# Nanobody mutants against the flagellar protein FlgN from Clostridia

Target sequence: MQIDNIEEMKILLIEIEEVFTNLDDVKKDIENKICIKEAEQEDYLHELELAKLNGIEIMKVSNALIKTRKERRILKNKLELINTLKGYTDKYITKGIIADTKQAIQNINTLKSNQEAKEYTPRVVKGLKCAKKKKEE

Starting nanobody sequence, numbered sequentially along the chain: QVQLVESGGGLVQVGGSLRLSCVVSGSISIILGMGWYRQAPGKRREMVADIDSDGTTYYAGSVKGRFTISRDNAKKTSYLQMNNVKPEDTGVYYCRLLNFRYYWGQGTQVTVSS

Co-folded model of the target and the binder:
Amino acid sequence: MQIDNIEEMKILLIEIEEVFTNLDDVKKDIENKICIKEAEQEDYLHELELAKLNGIEIMKVSNALIKTRKERRILKNKLELINTLKGYTDKYITKGIIADTKQAIQNINTLKSNQEAKEYTPRVVKGLKCAKKKKEE
Amino acid sequence: QVQLVESGGGLVQVGGSLRLSCVVSGSISIILGMGWYRQAPGKRREMVADIDSDGTTYYAGSVKGRFTISRDNAKKTSYLQMNNVKPEDTGVYYCRLLNFRYYWGQGTQVTVSS
């Protein structure tokens, strides 16, 4: 990522604030996906236990079970990482810091708007053309 | 600033096929997941399919085997291929994007007629 201007820095700040604010929702999303894979796992285990399967059917169910368990492990690893990050944010990133971050983003927007509207009054050099109001993109 | 634009909805016959697309526009650093939810009249919005950044897919039991989700990371697009559609698939289909928060599209109507 290349940071060439303040607008890009503001976008990064917004995304950082969103990480801090939304970790609970990300965690719940991962937990729901784990629940889905655990239900699939149970279905395959019961099929192996209770159904009368031929060898081809056993192979198909076993392969599906293996895939489901591998996918479940990846999700559990992700959850462990999210819980580690949440331990940090719960300790150090308070609601006040989140609110201050949102305010800083708003202050940047306000400052840029004011700068675009601002007329310059010369301090030492007289007769400058910049003393007229200008719009900048 | 981030916008999700769904397309491909409409009328489809029972047993037919339809492909939904969702294009992400705007400034976004990372896409962790993309998915599709649907809402029939008088019912809760329900998950249909989801795909993570590593390509792992998730399906509601009612659509597994009939619907396929995929994504094109270069185009920032997710696709939902709906095959062998049934009347109960009728509803408004919403694209969902996970960055560090959820983004939702405005929805596209899918109507399955007999």

All structures and binding effects described here were computed, and none was measured.

## CDR1 and CDR2

The first mutant was Gly33Ser, at a CDR1 position with no steady contact with FlgN. The predicted effect was positive. The serine only grazed target Asp29 and Lys33, but binder Leu32 gained packing on target Val26, and binder Met47 on target Ile36. The benefit may have been indirect, through a steadier loop. This mutant became the parent.

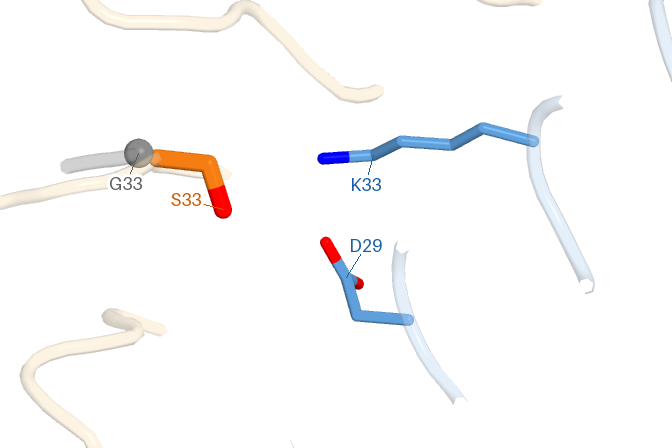
Gly33Ser is shown with target Asp29 and Lys33, with the old residue in gray, the new one in orange and the target's residues in blue. In every panel, a dashed line is a polar contact in that particular model; a bond that most other predictions lack is treated as absent in the text.

Ser29His and Tyr58Asn came together, replacing a CDR1 serine that hydrogen-bonded to target Glu15 and a CDR2 tyrosine that lay against target Lys33, Lys37 and Leu75. Their predicted effect was negative. His29 hydrogen-bonded to target Glu8 and Glu15 and packed on Ile11 and Leu12, while Asn58 kept only Lys33. Losing the ring may have outweighed the histidine's gains, though the mutations were not separated.

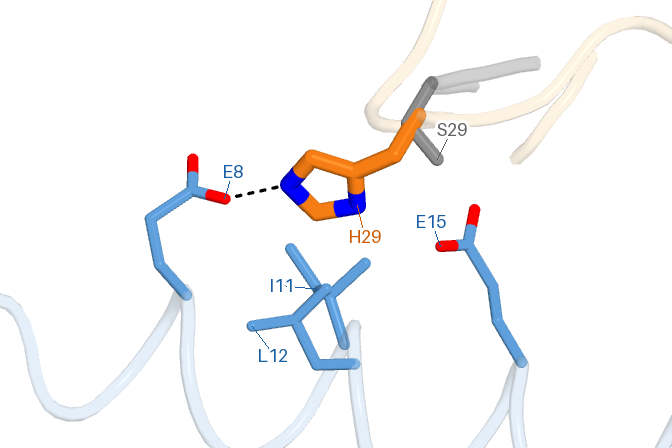
Ser29His is shown with target Glu8, Ile11, Leu12 and Glu15.

Asp52Trp removed a CDR2 carboxylate that formed salt bridges with target Lys33 and Lys78 while sitting near the like-charged Asp29. The predicted effect was strongly negative, and the complex could not be modelled reliably. A bulky indole probably fitted poorly among these charged side chains.

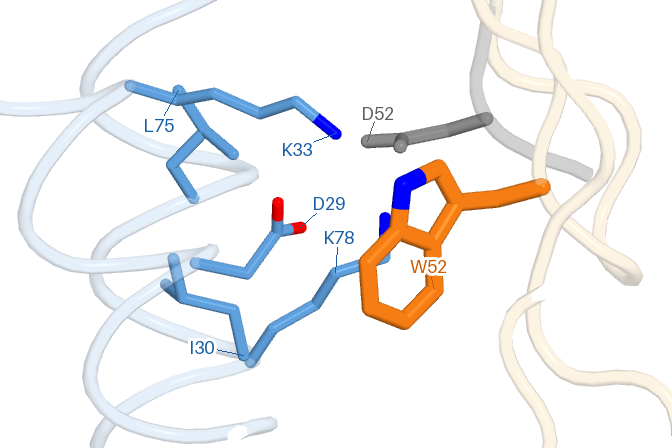
Asp52Trp is shown with target Asp29, Ile30, Lys33, Leu75 and Lys78.

## The charged patch and its surroundings

In CDR3, Arg96Asn replaced an arginine that paired with target Asp29, close to the positive Lys33. This had a negative predicted effect and left the binding arrangement uncertain. A short, neutral amide presumably could not stand in for the salt bridge.

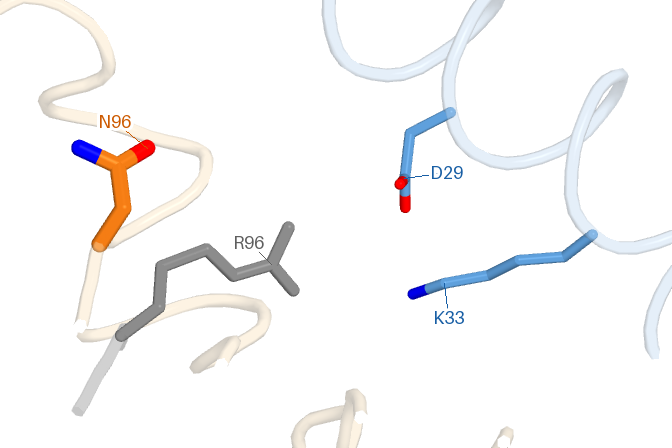
Arg96Asn is shown with target Asp29 and Lys33.

Asp54Asn took the charge off a CDR2 residue paired with target Lys78. The predicted effect was neutral, and the parent was retained. Asn54 only brushed target Ile74 and Lys78, and binder Asp52 lost both its salt bridges and its unfavorable approach to target Asp29. The bridges may have been worth little, since exposed charges also interact well with water.

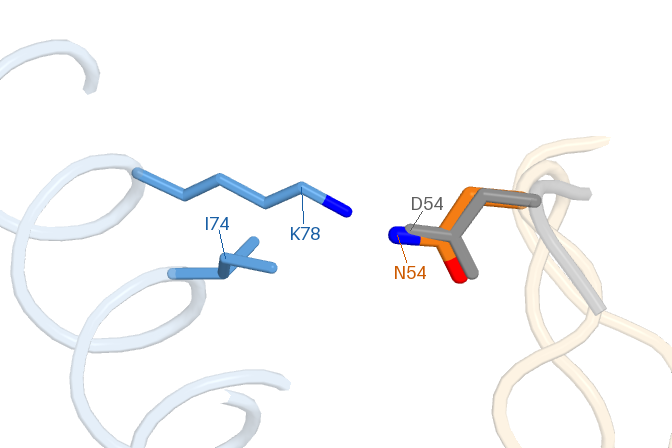
Asp54Asn is shown with target Ile74 and Lys78.

Tyr102Leu changed a CDR3 residue that packed on target Asp25 and hydrogen-bonded to its backbone. The prediction was essentially unchanged. Leu102 made no lasting contact, suggesting that the tyrosine's interactions brought little net benefit.

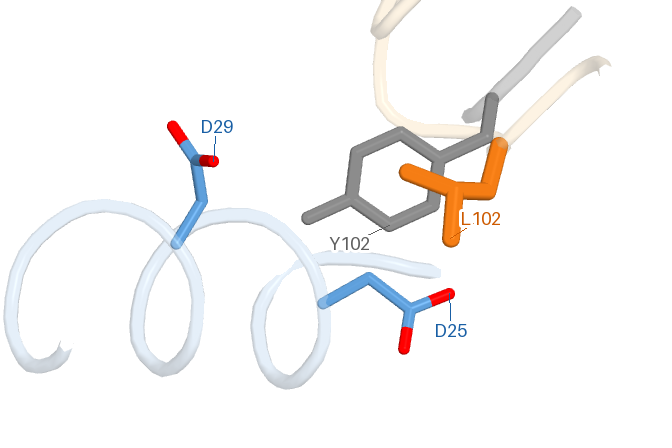
Tyr102Leu is shown with target Asp25 and Asp29.

Ser27Trp, at a CDR1 position skimming target Ile11, was combined with Asp54Gln, at the partner of target Lys78. Together they were predicted to be neutral. Trp27 packed on Ile11, Gln54 lay loosely by target Ile74 and Lys78, and binder Leu32 lost target Val26. Gains and losses may have cancelled, but an amide again appeared tolerable at position 54.

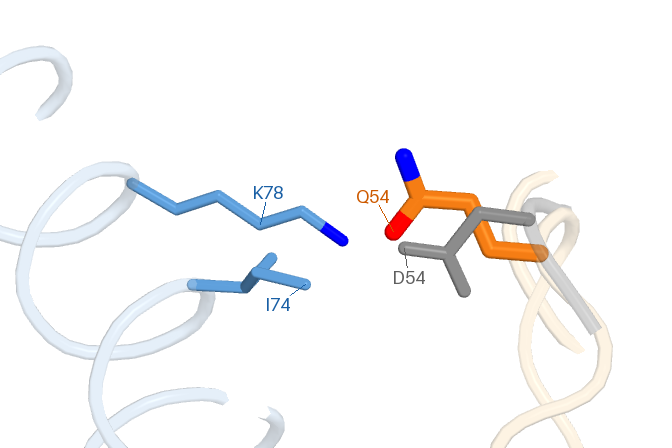
Asp54Gln is shown with target Ile74 and Lys78.

The next mutant carried Asp50Pro and Arg101Lys. In CDR2, Asp50 had packed and formed a salt bridge with target Lys33, near Asp29; in CDR3, Arg101 had rested on target Glu18. The predicted effect came out negative. Pro50 kept the packing without the bridge, and Lys101 only grazed target Asn22, although binder Ser33 gained a hydrogen bond to target Lys33. Either lost contact, or backbone strain from proline, could have been responsible.

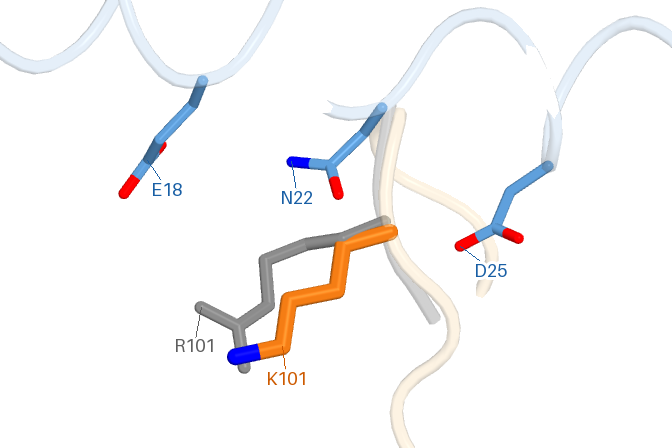
Arg101Lys is shown with target Glu18, Asn22 and Asp25.

## CDR2 packing and the CDR3 loop

Thr56Ile altered a CDR2 residue that packed on target Glu71. Its predicted effect was positive. Ile56 kept that contact and reached target Ile74, while binder Tyr58 took over target Ile36 from Met47. Isoleucine is branched like threonine but larger and nonpolar, which probably suited Ile74. The new parent carried Ser33 and Ile56.

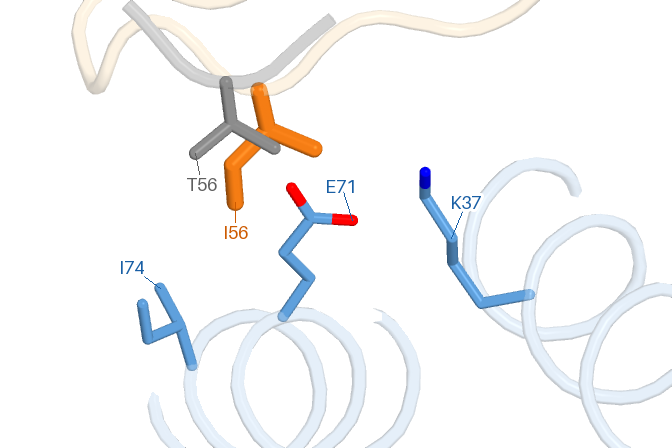
Thr56Ile is shown with target Lys37, Glu71 and Ile74.

Asp50Tyr and Phe100Ile replaced both the acidic partner of target Lys33 and a CDR3 ring lying on target Glu18, Val19 and Val26. The predicted effect was strongly negative, with no dependable model of the complex. Crowding at position 50 and reduced packing at position 100 were both plausible causes.

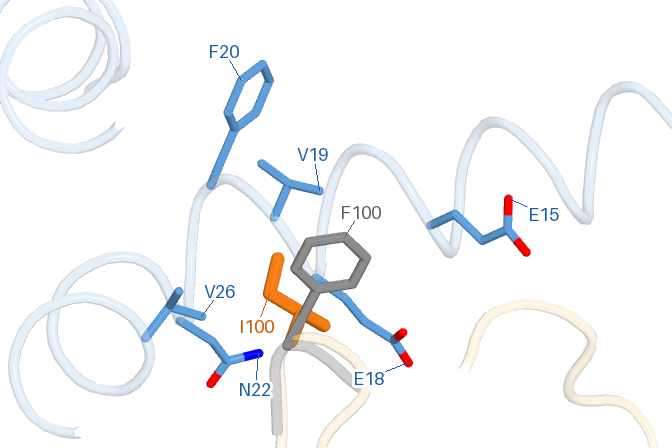
Phe100Ile is laid onto the parent's pose, with target Glu15, Glu18, Val19, Phe20, Asn22 and Val26.

Tyr58His shrank the ring that now spanned target Lys33, Ile36, Lys37 and Leu75. A negative effect was predicted. His58 retained all but Leu75, which binder Ile56 picked up. The smaller, more polar ring probably covered this surface of aliphatic groups and lysine stems less well.

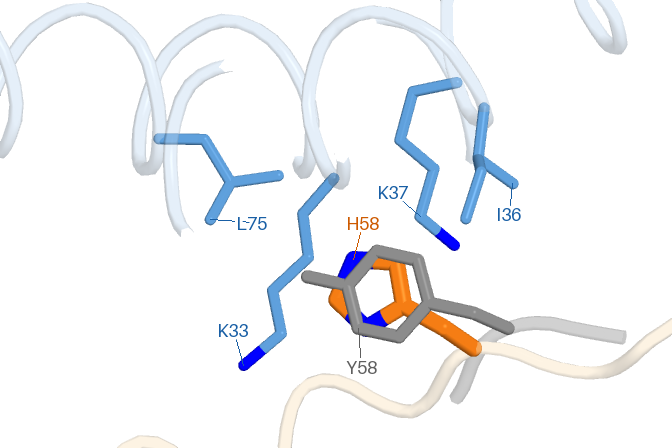
Tyr58His is shown with target Lys33, Ile36, Lys37 and Leu75.

Asp52Tyr replaced an aspartate that, in this parent, had only glancing contact with target Lys33, Leu75 and Lys78. The predicted effect was negative. Tyr52 hydrogen-bonded to target Asp29 and packed on Lys33 and Leu75, while binder Tyr58 gave up target Ile36. As with tryptophan, a large ring seemed ill suited here, despite its added contacts.

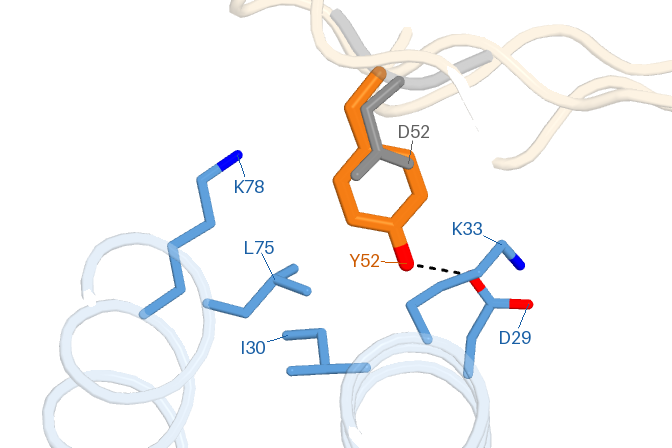
Asp52Tyr is shown with target Asp29, Ile30, Lys33, Leu75 and Lys78.

Tyr58Gly removed the whole side chain that covered target Lys33, Ile36, Lys37 and Leu75. This too was negative in the prediction. Gly58 scarcely reached Ile36, and new packing of binder Ile56 on Leu75 did not compensate. Each replacement at position 58 had lost Leu75, suggesting that the tyrosine's reach mattered.

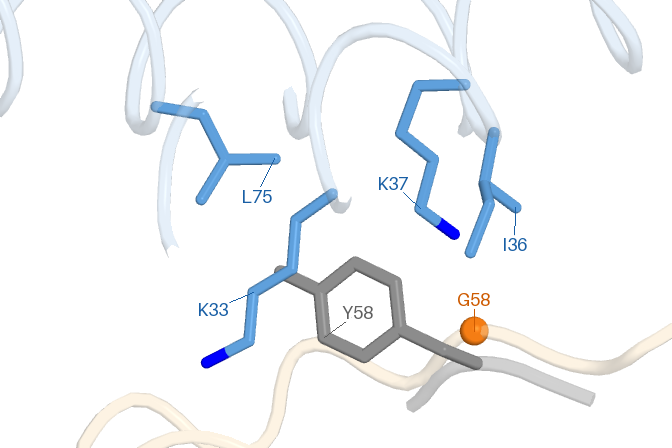
Tyr58Gly is shown with target Lys33, Ile36, Lys37 and Leu75.

Asp54Lys reversed the charge facing target Lys78, while Leu98Thr shortened a CDR3 residue packed on target Asp29. Their joint predicted effect was strongly negative. Lys54 just brushed target Ile74, and Thr98 held no steady contact. Since neutral residues had been tolerated at position 54, repulsion from Lys78 or the loss of the leucine seemed likelier causes than the missing salt bridge.

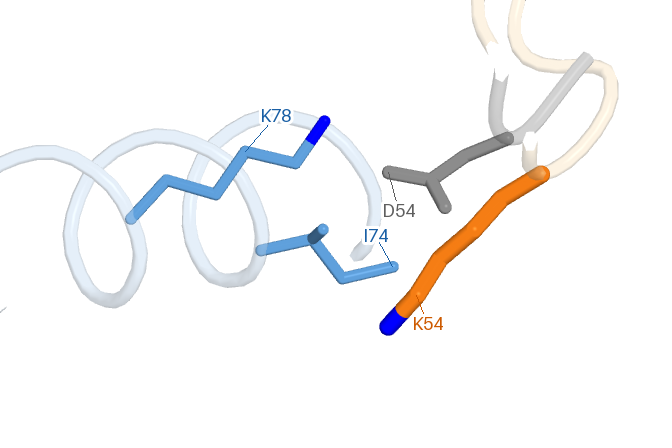
Asp54Lys is shown with target Ile74 and Lys78.

## Residues facing the target's acidic side chains

Asn99Arg lengthened a CDR3 residue that lightly touched target Glu18. The predicted effect was neutral, so the parent stayed. Arg99 packed against target Glu15 and formed a salt bridge with it, but binder Ser29 lost its hydrogen bond to the same glutamate. One interaction may simply have replaced the other.

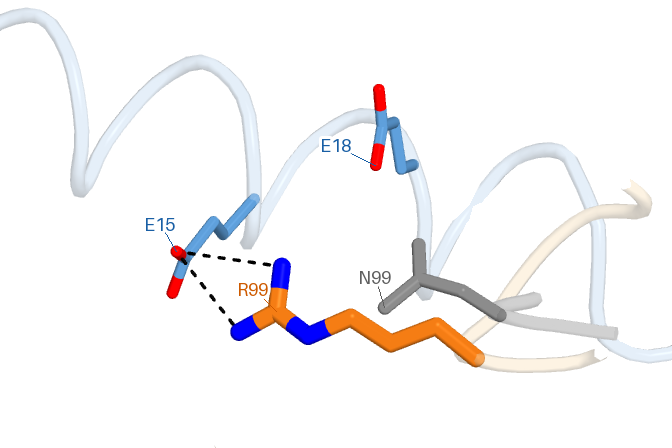
Asn99Arg is shown with target Glu15 and Glu18.

Thr57Asp added a charge to a CDR2 residue whose backbone hydrogen-bonded to target Lys37. No appreciable effect was predicted. The backbone bond survived, and Asp57 paired with target Lys67 but also approached Glu71, so attraction and repulsion probably balanced.

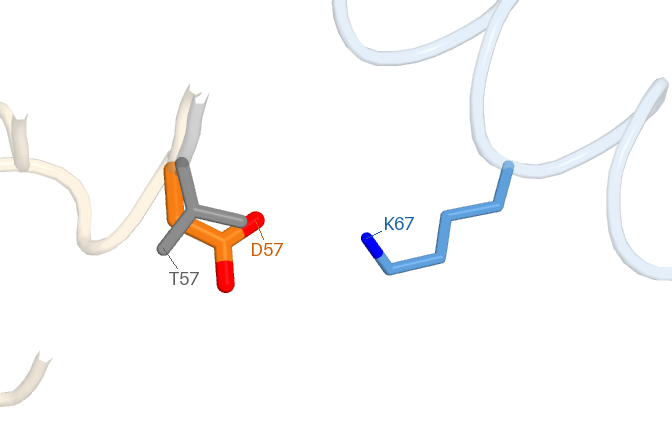
Thr57Asp is shown with target Lys67.

Asn99Arg was then combined with Tyr102Phe. In the parent, Asn99 grazed target Glu18 and Tyr102 hydrogen-bonded to target Asp29. For this pair, the predicted effect was positive. Arg99 again took target Glu15 from binder Ser29, Phe102 packed on target Asp25 and Asp29, and binder Phe100 gained packing on Glu15. Because Arg99 alone had been neutral, Phe102 appeared to make the difference, though it might have needed the arginine. Without its hydroxyl, the ring may have settled closer than tyrosine while offering a flat face that leucine lacked. Both mutations were carried forward.

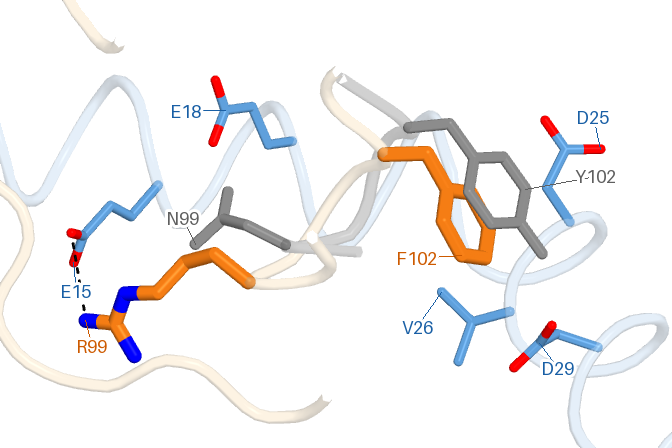
Tyr102Phe and Asn99Arg are shown with target Glu15, Glu18, Asp25, Val26 and Asp29.

Tyr103Thr replaced a CDR3 ring in only marginal contact with target Glu18. The predicted effect was negative. Thr103 had no steady contact, and binder Met47 lost target Ile36. These small changes did not clearly explain the result; the tyrosine may have supported the loop's shape.

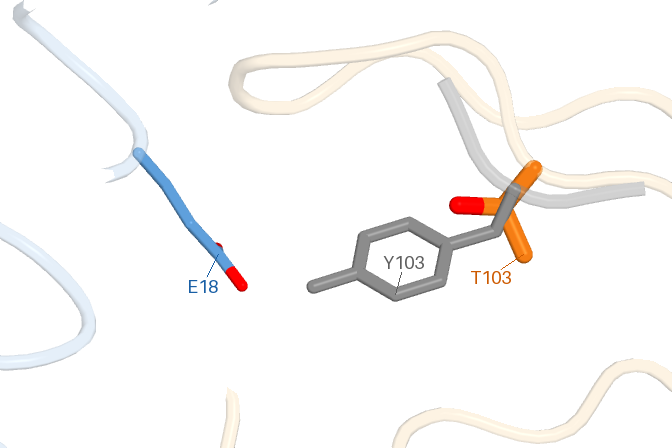
Tyr103Thr is shown with target Glu18.

## What FlgN wants from a binder

The best design carried Gly33Ser, Thr56Ile, Asn99Arg and Tyr102Phe. Its predicted binding was far better than that of the starting nanobody, with moderate confidence in the modelled interface.

Final sequence: QVQLVESGGGLVQVGGSLRLSCVVSGSISIILSMGWYRQAPGKRREMVADIDSDGITYYAGSVKGRFTISRDNAKKTSYLQMNNVKPEDTGVYYCRLLRFRFYWGQGTQVTVSS

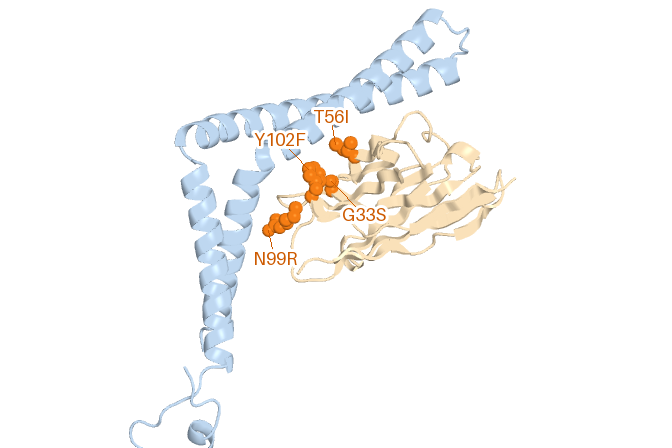
The whole final complex is shown with the target in pale blue, the binder in pale orange and the side chains that differ from the start as orange spheres.

On this helical surface, the predictions favored close packing supported by selected charges. In CDR2, they favored a full tyrosine ring at position 58, across target Lys33, Lys37 and Leu75, and a branched nonpolar residue at 56, against target Glu71 and Ile74. In CDR3, they favored Arg96 opposite target Asp29, and Phe102 over target Asp25 and Asp29, alongside Arg99 reaching target Glu15. Serine at 33 and tyrosine at 103 were preferred despite little direct contact.

Binder Asp50, paired with target Lys33, and the CDR3 packing residues Leu98, Phe100 and Arg101 also looked worth keeping, though they were changed only in double mutants. Position 54 accepted an acid or a neutral amide.

The predictions argued against large aromatics at 52, smaller residues at 58, a neutral amide at 96 and, more tentatively, a positive charge facing target Lys78. An extra salt bridge alone brought no predicted gain when it displaced another bond or placed like charges together.